# Designing a minibinder against a glycerol-3-phosphate responsive antiterminator

The target is an mRNA-binding antiterminator from Thermotogota, possibly one domain of it: MLKGIIAALWNRKERPESVVPETVFFLNGGLFEIQERIDRFKAAGKKVFVDIDFVSGLSGDEDSVLYLKKSGVDGIITAKLRIFKQAVNAGMHQSLLRFFVLDSRAVEKGIQTIVSNGVRNIEILPGIVAAKVAPKIRVHAPETTIVAAGLIDSVEEIEMLKNHVDGVSTSSTALWTYRW

The starting binder has 75 residues: QDFIENFSTEFVRKSFARAKARLRKVEKLLAEMDEDSGYSEEEIKRAAREKKMAKGAMRFYIEYFPDEGLSYDFN

Co-folded model of the target and the binder:
Amino acid sequence: MLKGIIAALWNRKERPESVVPETVFFLNGGLFEIQERIDRFKAAGKKVFVDIDFVSGLSGDEDSVLYLKKSGVDGIITAKLRIFKQAVNAGMHQSLLRFFVLDSRAVEKGIQTIVSNGVRNIEILPGIVAAKVAPKIRVHAPETTIVAAGLIDSVEEIEMLKNHVDGVSTSSTALWTYRW
Amino acid sequence: QDFIENFSTEFVRKSFARAKARLRKVEKLLAEMDEDSGYSEEEIKRAAREKKMAKGAMRFYIEYFPDEGLSYDFN
Repeated sequence: MLKGIIAALWNRKERPESVVPETVFFLNGGLFEIQERIDRFKAAGKKVFVDIDFVSGLSGDEDSVLYLKKSGVDGIITAKLRIFKQAVNAGMHQSLLRFFVLDSRAVEKGIQTIVSNGVRNIEILPGIVAAKVAPKIRVHAPETTIVAAGLIDSVEEIEMLKNHVDGVSTSSTALWTYRW
Repeated sequence: QDFIENFSTEFVRKSFARAKARLRKVEKLLAEMDEDSGYSEEEIKRAAREKKMAKGAMRFYIEYFPDEGLSYDFN
């Protein structure tokens, strides 16, 4: 179960020993180095998730899912329901479906998607919107893991969210030592 | 229950201002990227995502805290 602070990594050169959180989200990458990068972080005991929508050289299609499954990631992150389902069906059961909740209409549609498809893990962006969305999701899908992500870069924001979400993904290295 | 009722006026106003500053910065960056072919596709995609997130955060505060008098011209 994903819980607590998650390291969102935008710099392909991060070293595992400098990343405090036990779980990392690779938010970029390239086809030719991603396998070695995954191997390094996995060997350091990290749980590794890859944002399949942002890997250079991968089209974010079915073949991309199978490639990442074989690479040994713990899961993928995607905004695409079809690709999410393929990842889960391939055995990556901790994969996250990403929701960009940009207005109140997106909230209702997101809940329908989660319930109708049995979605167990989600990422909500921008992160502060999870403050509104998470209580509604808990009512309809109480077993769904909720990760808030996007523009979370202060302890105050984490404090507002931590009792309502399961995890927070942040690229702010200062927040990586926050004790959940 | 809607736990956002616990958000203070100070927190809401500060957070909105921060999101607005991020939006203005990333819009300037995107304009520079449009004029300069030296940026990677990855950098452009990241900037576009940050713009989307900043707008989303601002809309959240405007919609759910109407008594704070927050507004922005998103054009």

The binder's opening loop and first helix lie against a largely hydrophobic target patch (Ile128, Ala131, Met160) and its acidic neighbours (Asp153, Glu156, Glu157). The second helix runs from target Trp10 and Phe54 past Phe100, Pro126 and Leu151 to Lys132.

All structures and binding effects here are computed, not measured. Each round mutates the binder and is compared with the parent sequence, the best design so far, which stays unchanged unless stated.

## Round 1: methionine in place of Arg18, glutamine in place of Arg46

Predicted affinity is much lower. In the first helix, Met18 cannot make arginine's salt bridges to target Asp153 and Glu157. In the second, Gln46 loses target Trp10. Either loss could be responsible.

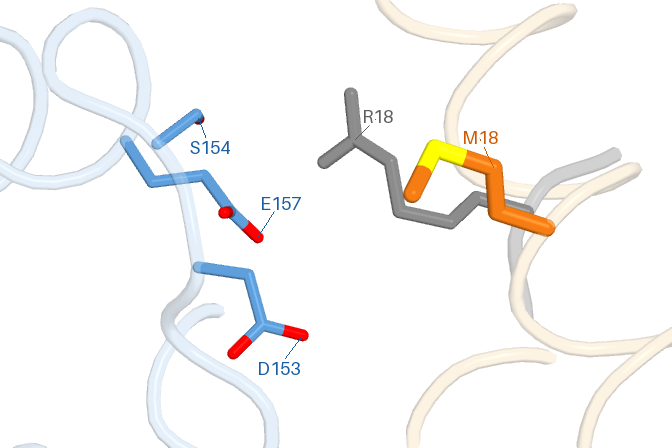
Methionine in place of Arg18 near target Asp153 and Glu157, with the old side chain gray, the new one orange and target residues blue. Only one of the repeated predictions is pictured each time, with dashes for its possible hydrogen bonds; the discussion ignores those that don't recur across predictions.

## Round 2: lysine in place of Arg18, asparagine in place of Asp36

The modelled interface improves, and this becomes the parent sequence. Lys18 stays positive and keeps both salt bridges, while loop position 36 makes no steady contact either way. Binder Phe60 gains target Lys132 and binder Phe3 loses Ala131, but the contacts do not clearly explain the benefit.

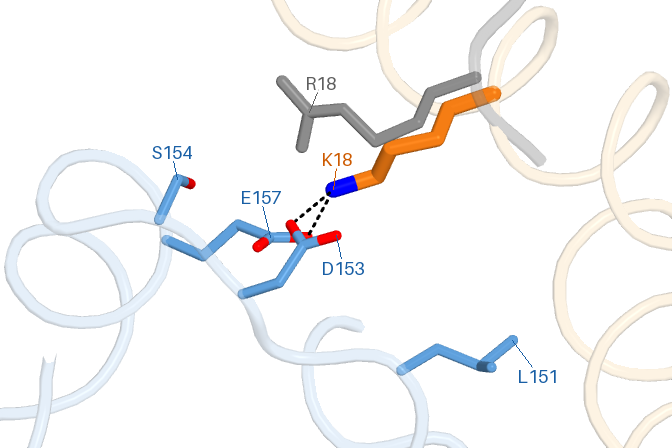
Lysine in place of Arg18, beside target Asp153 and Glu157.

## Round 3: methionine in place of Phe7, tyrosine in place of Met53

This pair is predicted to be very harmful, leaving no reliable binding pose. The parent's Phe7 covers target Ile128, Ala131 and Met160, and its Met53 sits against Phe100, Leu125, Gly150 and Leu151. Losing the first ring or crowding the second site could be the cause.

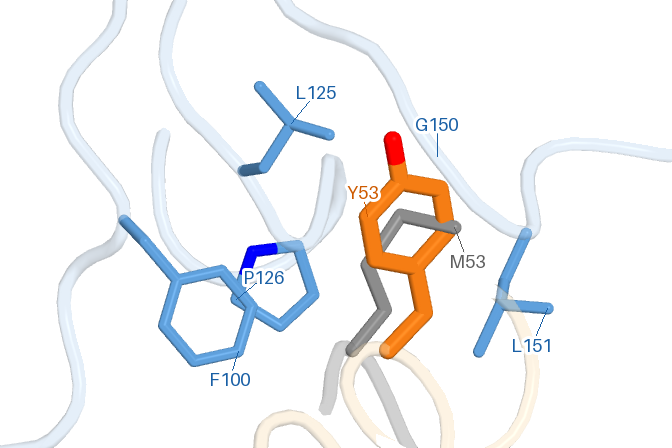
Tyrosine in place of Met53, with target Phe100, Leu125 and Leu151.

## Round 4: lysine in place of Arg22, glutamate in place of Met53

Predicted affinity is higher, and both mutations join the parent sequence. Lys22 keeps target Leu151 but drops the salt bridge to Asp153, against which binder Lys18 now packs. Glu53 retains target Leu125, Gly150 and Leu151, while Phe100 passes to binder Arg49. Why an acid suits this mostly nonpolar spot is unclear.

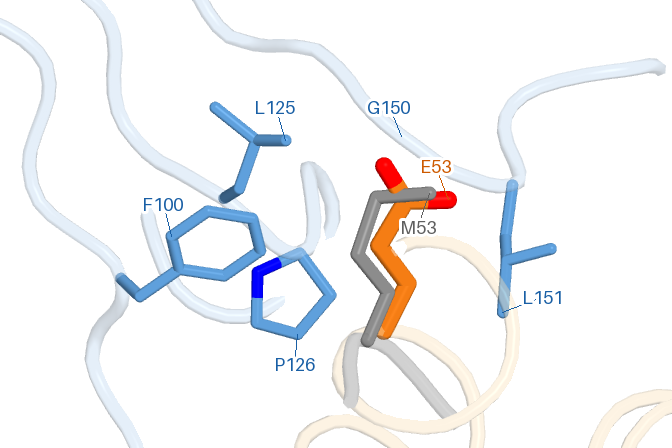
Glutamate in place of Met53, with target Leu125, Gly150 and Leu151.

## Round 5: phenylalanine in place of Arg49, isoleucine in place of Glu63

The pair is predicted to be harmless, without benefit. Arg49 pairs with target Asp51 but lies near the like-charged Arg98. Phe49 removes both attraction and repulsion, perhaps an even trade, and keeps target Phe54 while exchanging Trp10 and Phe100 for Arg98 and Leu125. Position 63 loses only a marginal contact.

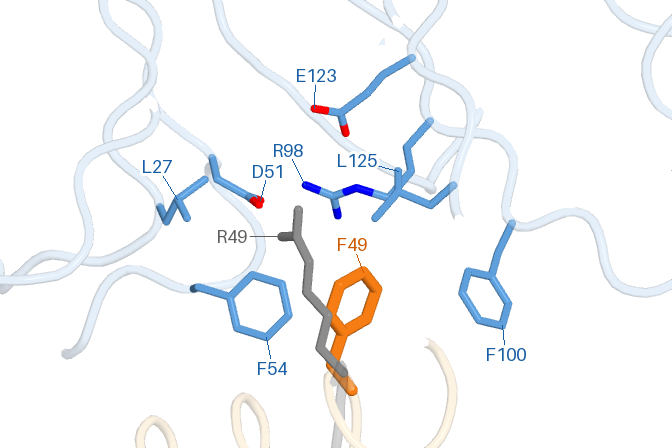
Phenylalanine in place of Arg49, among target Asp51, Phe54 and Arg98.

## Round 6: leucine in place of Ala57, phenylalanine in place of Tyr64

The modelled interface holds level. Leu57 reaches beyond target Pro126 to Ile128, but binder Phe60 loses Ile128, so the packing may simply be redistributed. Phe64 keeps target Lys132 without a hydroxyl and adds Ser104.

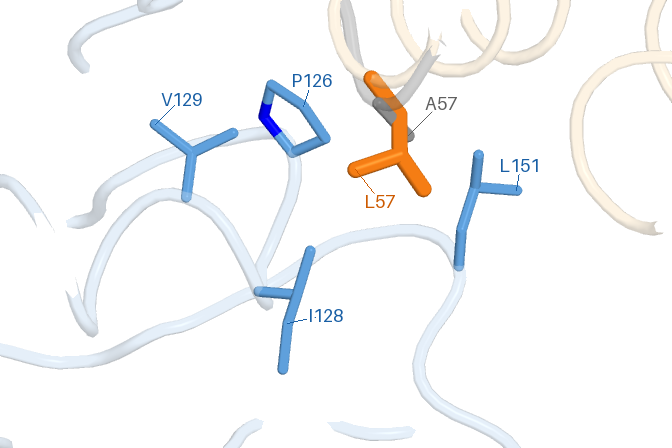
Leucine in place of Ala57, beside target Pro126 and Ile128.

## Round 7: serine in place of Glu42, valine in place of Ile44

Predicted affinity barely moves. Ser42 exchanges a salt bridge to target Arg12 and a backbone hydrogen bond to Gly29 for a hydrogen bond to Asn28, suggesting the charge is dispensable. Neither residue at 44 steadily touches the target.

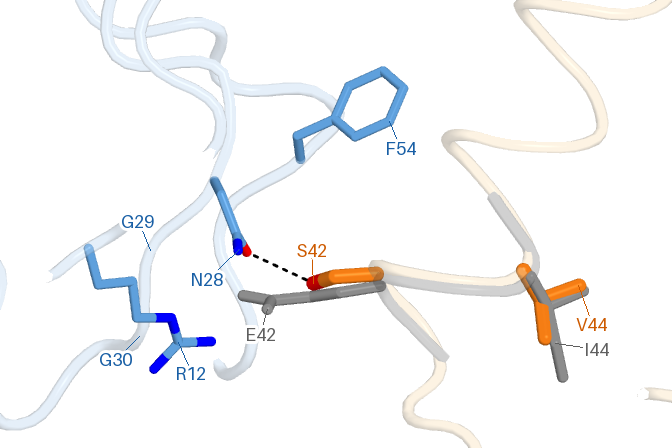
Serine in place of Glu42 and valine in place of Ile44, with target Arg12 and Asn28.

## Round 8: tryptophan in place of Phe3, alanine in place of Gly56

These mutations are expected neither to help nor to hurt. Trp3 keeps target Ala131 and trades Pro135 and His164 for Lys132. Ala56's methyl group packs against target Phe100, Leu102 and Pro126, where glycine had only glancing contacts.

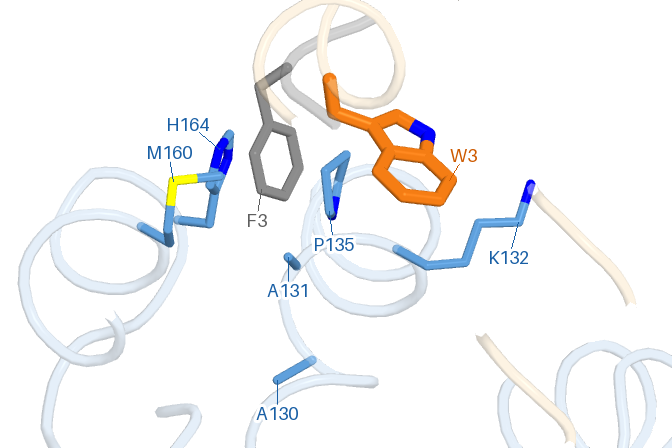
Tryptophan in place of Phe3, near target Ala131, Lys132 and His164.

## Round 9: glutamate in place of Ile4, tyrosine in place of Lys18

The modelled interface deteriorates sharply. Glu4 turns packing against target Lys132 into a salt bridge, but neutral Tyr18 loses both of lysine's and merely rests on Glu157. Binder Phe7 also leaves target Ile128 and Met160. Together with round 1, this suggests the acidic patch favors a positive residue at 18.

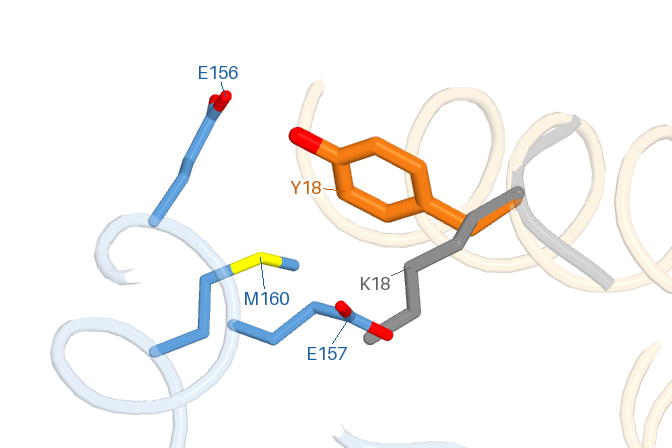
Tyrosine in place of Lys18 near target Glu156 and Glu157, with the old binder overlaid on the new pose.

## Round 10: lysine in place of Arg46, methionine in place of Lys52

Both together are predicted to be harmless. Lys46 still lies on target Trp10, as long cationic side chains often do on aromatic rings. Met52 keeps target Phe100 and adds Leu102, for no net gain.

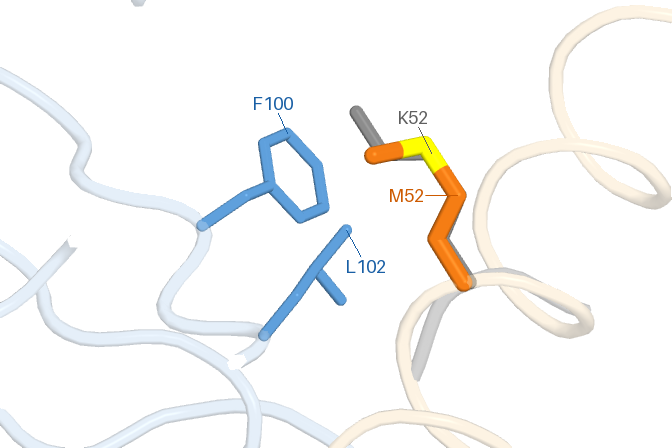
Methionine in place of Lys52, with target Phe100 and Leu102.

## Round 11: leucine in place of Phe11, alanine in place of Gly56

The pair is expected to hurt badly. The smaller Leu11 keeps target Glu156 and Met160 but loses Ile128 and Glu157, and binder Lys14 loses its salt bridge to Glu156. Ala56 packs as in round 8, where it was tolerated, so the missing ring is the likelier cause.

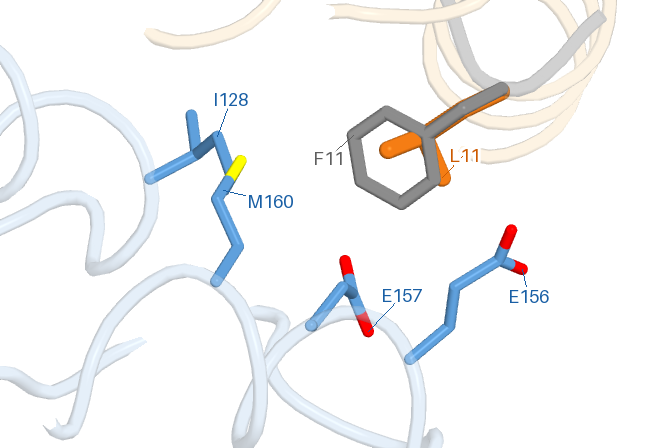
Leucine in place of Phe11, among target Ile128, Glu156, Glu157 and Met160.

## Round 12: threonine in place of Glu42, alanine in place of Arg46

Predicted affinity is lower. Thr42 gives up the bonds to target Arg12 and Gly29 and only grazes the surface. Ala46 still touches target Trp10, though a methyl group presumably covers less of its ring.

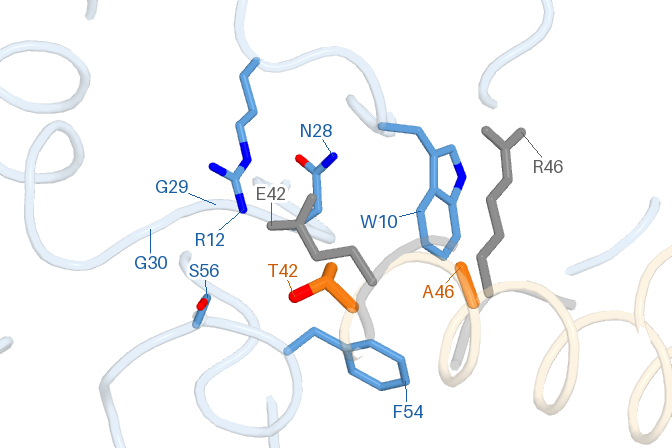
Threonine in place of Glu42 and alanine in place of Arg46, near target Trp10, Arg12 and Asn28.

## Round 13: lysine in place of Ile4, valine in place of Ala54

The modelled interface is about as good as before. Lys4 loses touch with the like-charged target Lys132, while Val54 firms up a marginal contact with Leu151. Binder Lys18 keeps only its Asp153 salt bridge, so gains and losses may balance.

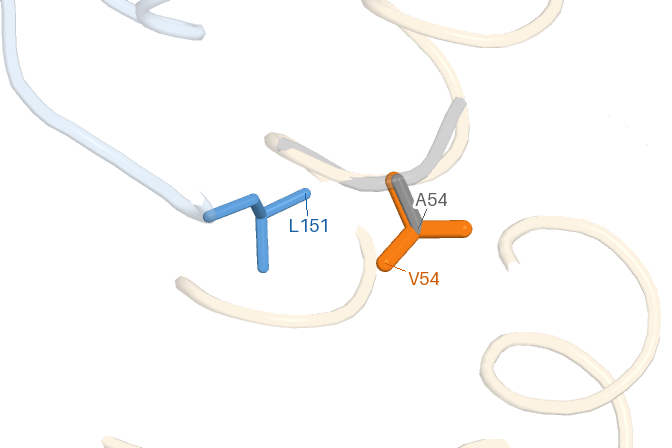
Valine in place of Ala54, beside target Leu151.

## Round 14: glutamate in place of Phe11, isoleucine in place of Ala54

Predicted affinity is far lower, and the binder cannot be placed with confidence. Glu11 would remove the ring from target Ile128 and Met160 and bring an acid near Glu156 and Glu157. That is a plausible cause, though crowding of target Leu151 by Ile54 cannot be excluded.

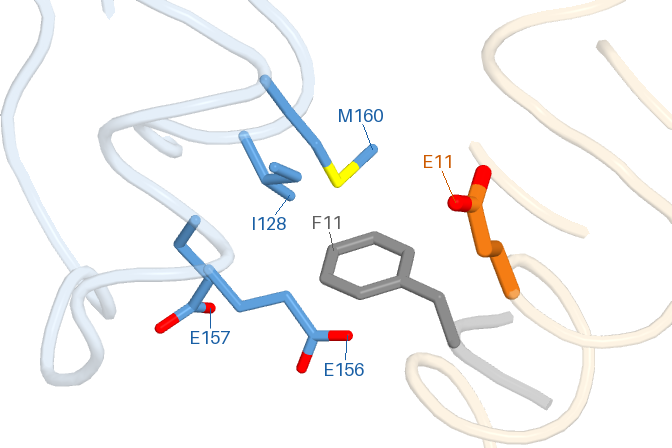
Glutamate in place of Phe11, with target Ile128, Glu156, Glu157 and Met160.

## Round 15: serine in place of Arg46, leucine in place of Ala57

This combination is predicted to be harmful. Ser46 still touches target Trp10. Leu57 again reaches target Ile128, which binder Phe60 and Tyr61 both lose. Since round 6 tolerated Leu57, shortening residue 46 may be the larger problem.

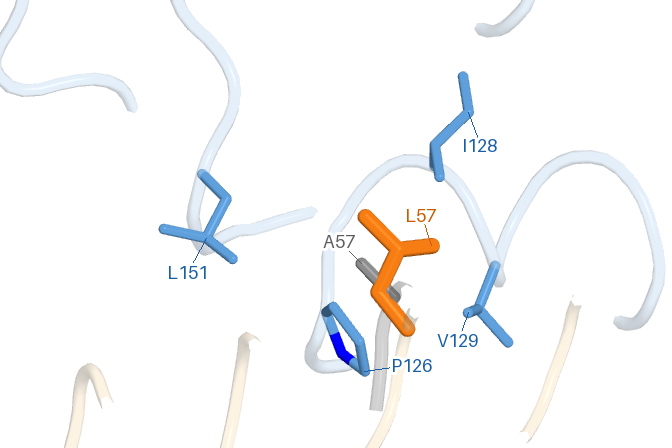
Leucine in place of Ala57, near target Pro126, Ile128 and Val129.

## Round 16: methionine in place of Phe3, tyrosine in place of Glu42

Predicted affinity is essentially unchanged. Met3 keeps target His164 but loses Ala131 and Pro135. Tyr42 gives up the salt bridge, packs against target Trp10, Asn28 and Phe54, and hydrogen-bonds to the Leu27 backbone, possibly compensating.

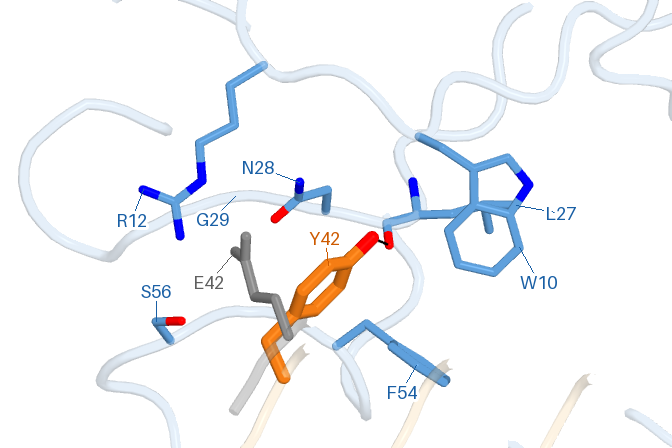
Tyrosine in place of Glu42, among target Trp10, Leu27, Asn28 and Phe54.

## Round 17: arginine in place of Lys18, methionine in place of Glu53

Restoring these starting residues is expected to hurt. Arg18 keeps both salt bridges but no longer packs against target Asp153, and Met53 adds Pro126 to glutamate's contacts. These small differences do not readily explain the decline.

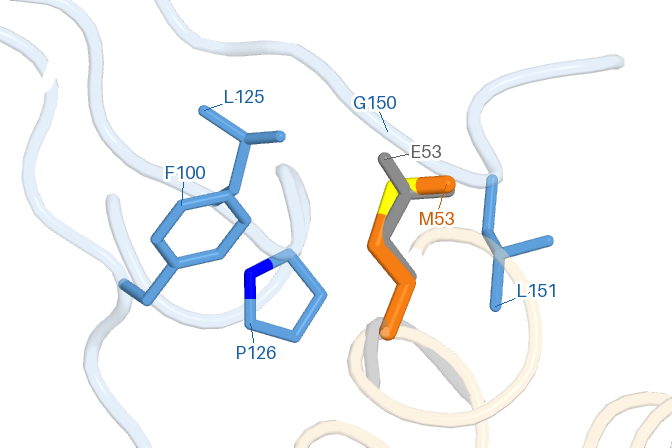
Methionine in place of Glu53, with target Leu125, Pro126 and Leu151.

## Round 18: glutamine in place of Glu42, methionine in place of Ala57

The pair is predicted to be helpful and is carried forward. Gln42 keeps only its packing against target Asn28. Met57 extends from target Pro126 to Ile128 and Leu151, while binder Phe60 and Tyr61 stay on Ile128. Its flexible chain may fit where branched leucine competes with neighbours, although neither mutation is tested alone.

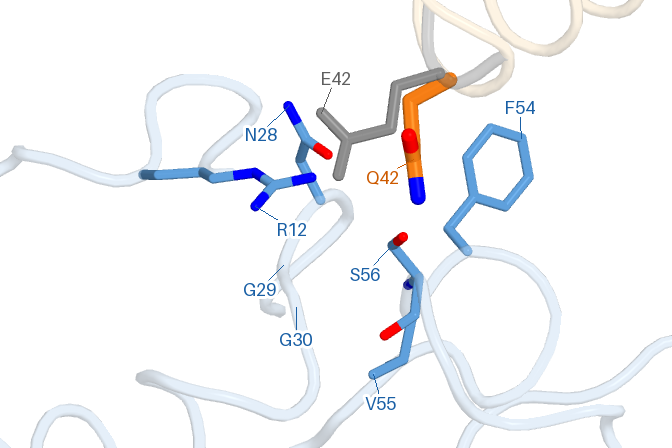
Glutamine in place of Glu42, near target Arg12 and Asn28.

## The final design

The best design, with predicted affinity far above the start and a confidently modelled interface, is: QDFIENFSTEFVRKSFAKAKAKLRKVEKLLAEMDENSGYSEQEIKRAAREKKEAKGMMRFYIEYFPDEGLSYDFN

It carries Lys18, Lys22, Asn36, Gln42, Glu53 and Met57.

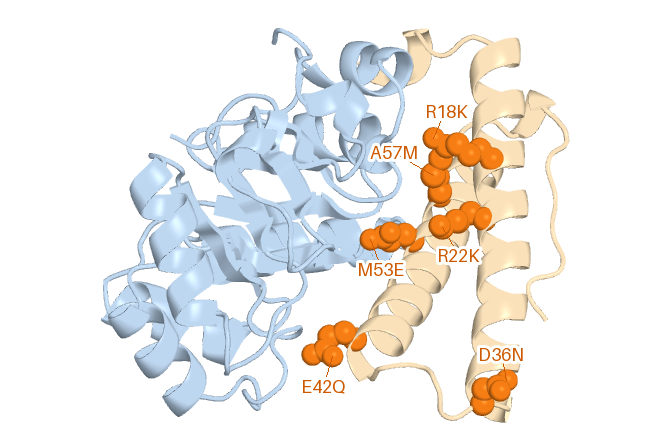
The final complex, with the target pale blue, the binder pale orange and the changed side chains as orange spheres.

## What the target wants

The predictions favor aromatic rings at binder positions 7 and 11 over target Ile128 and Met160, and a positive residue at 18, preferably lysine, facing Asp153 and Glu157. Along the second helix they favor arginine or lysine at 46 on target Trp10, glutamate at 53 beside Leu125 and Leu151, and methionine at 57 spanning Pro126, Ile128 and Leu151. Binder positions 3, 42, 49 and 52 appear more tolerant.

They argue against a smaller or acidic residue at 11, a neutral one at 18, a short one at 46, and methionine at 7 combined with tyrosine at 53. Because the mutations come in pairs, each single-position preference remains an inference.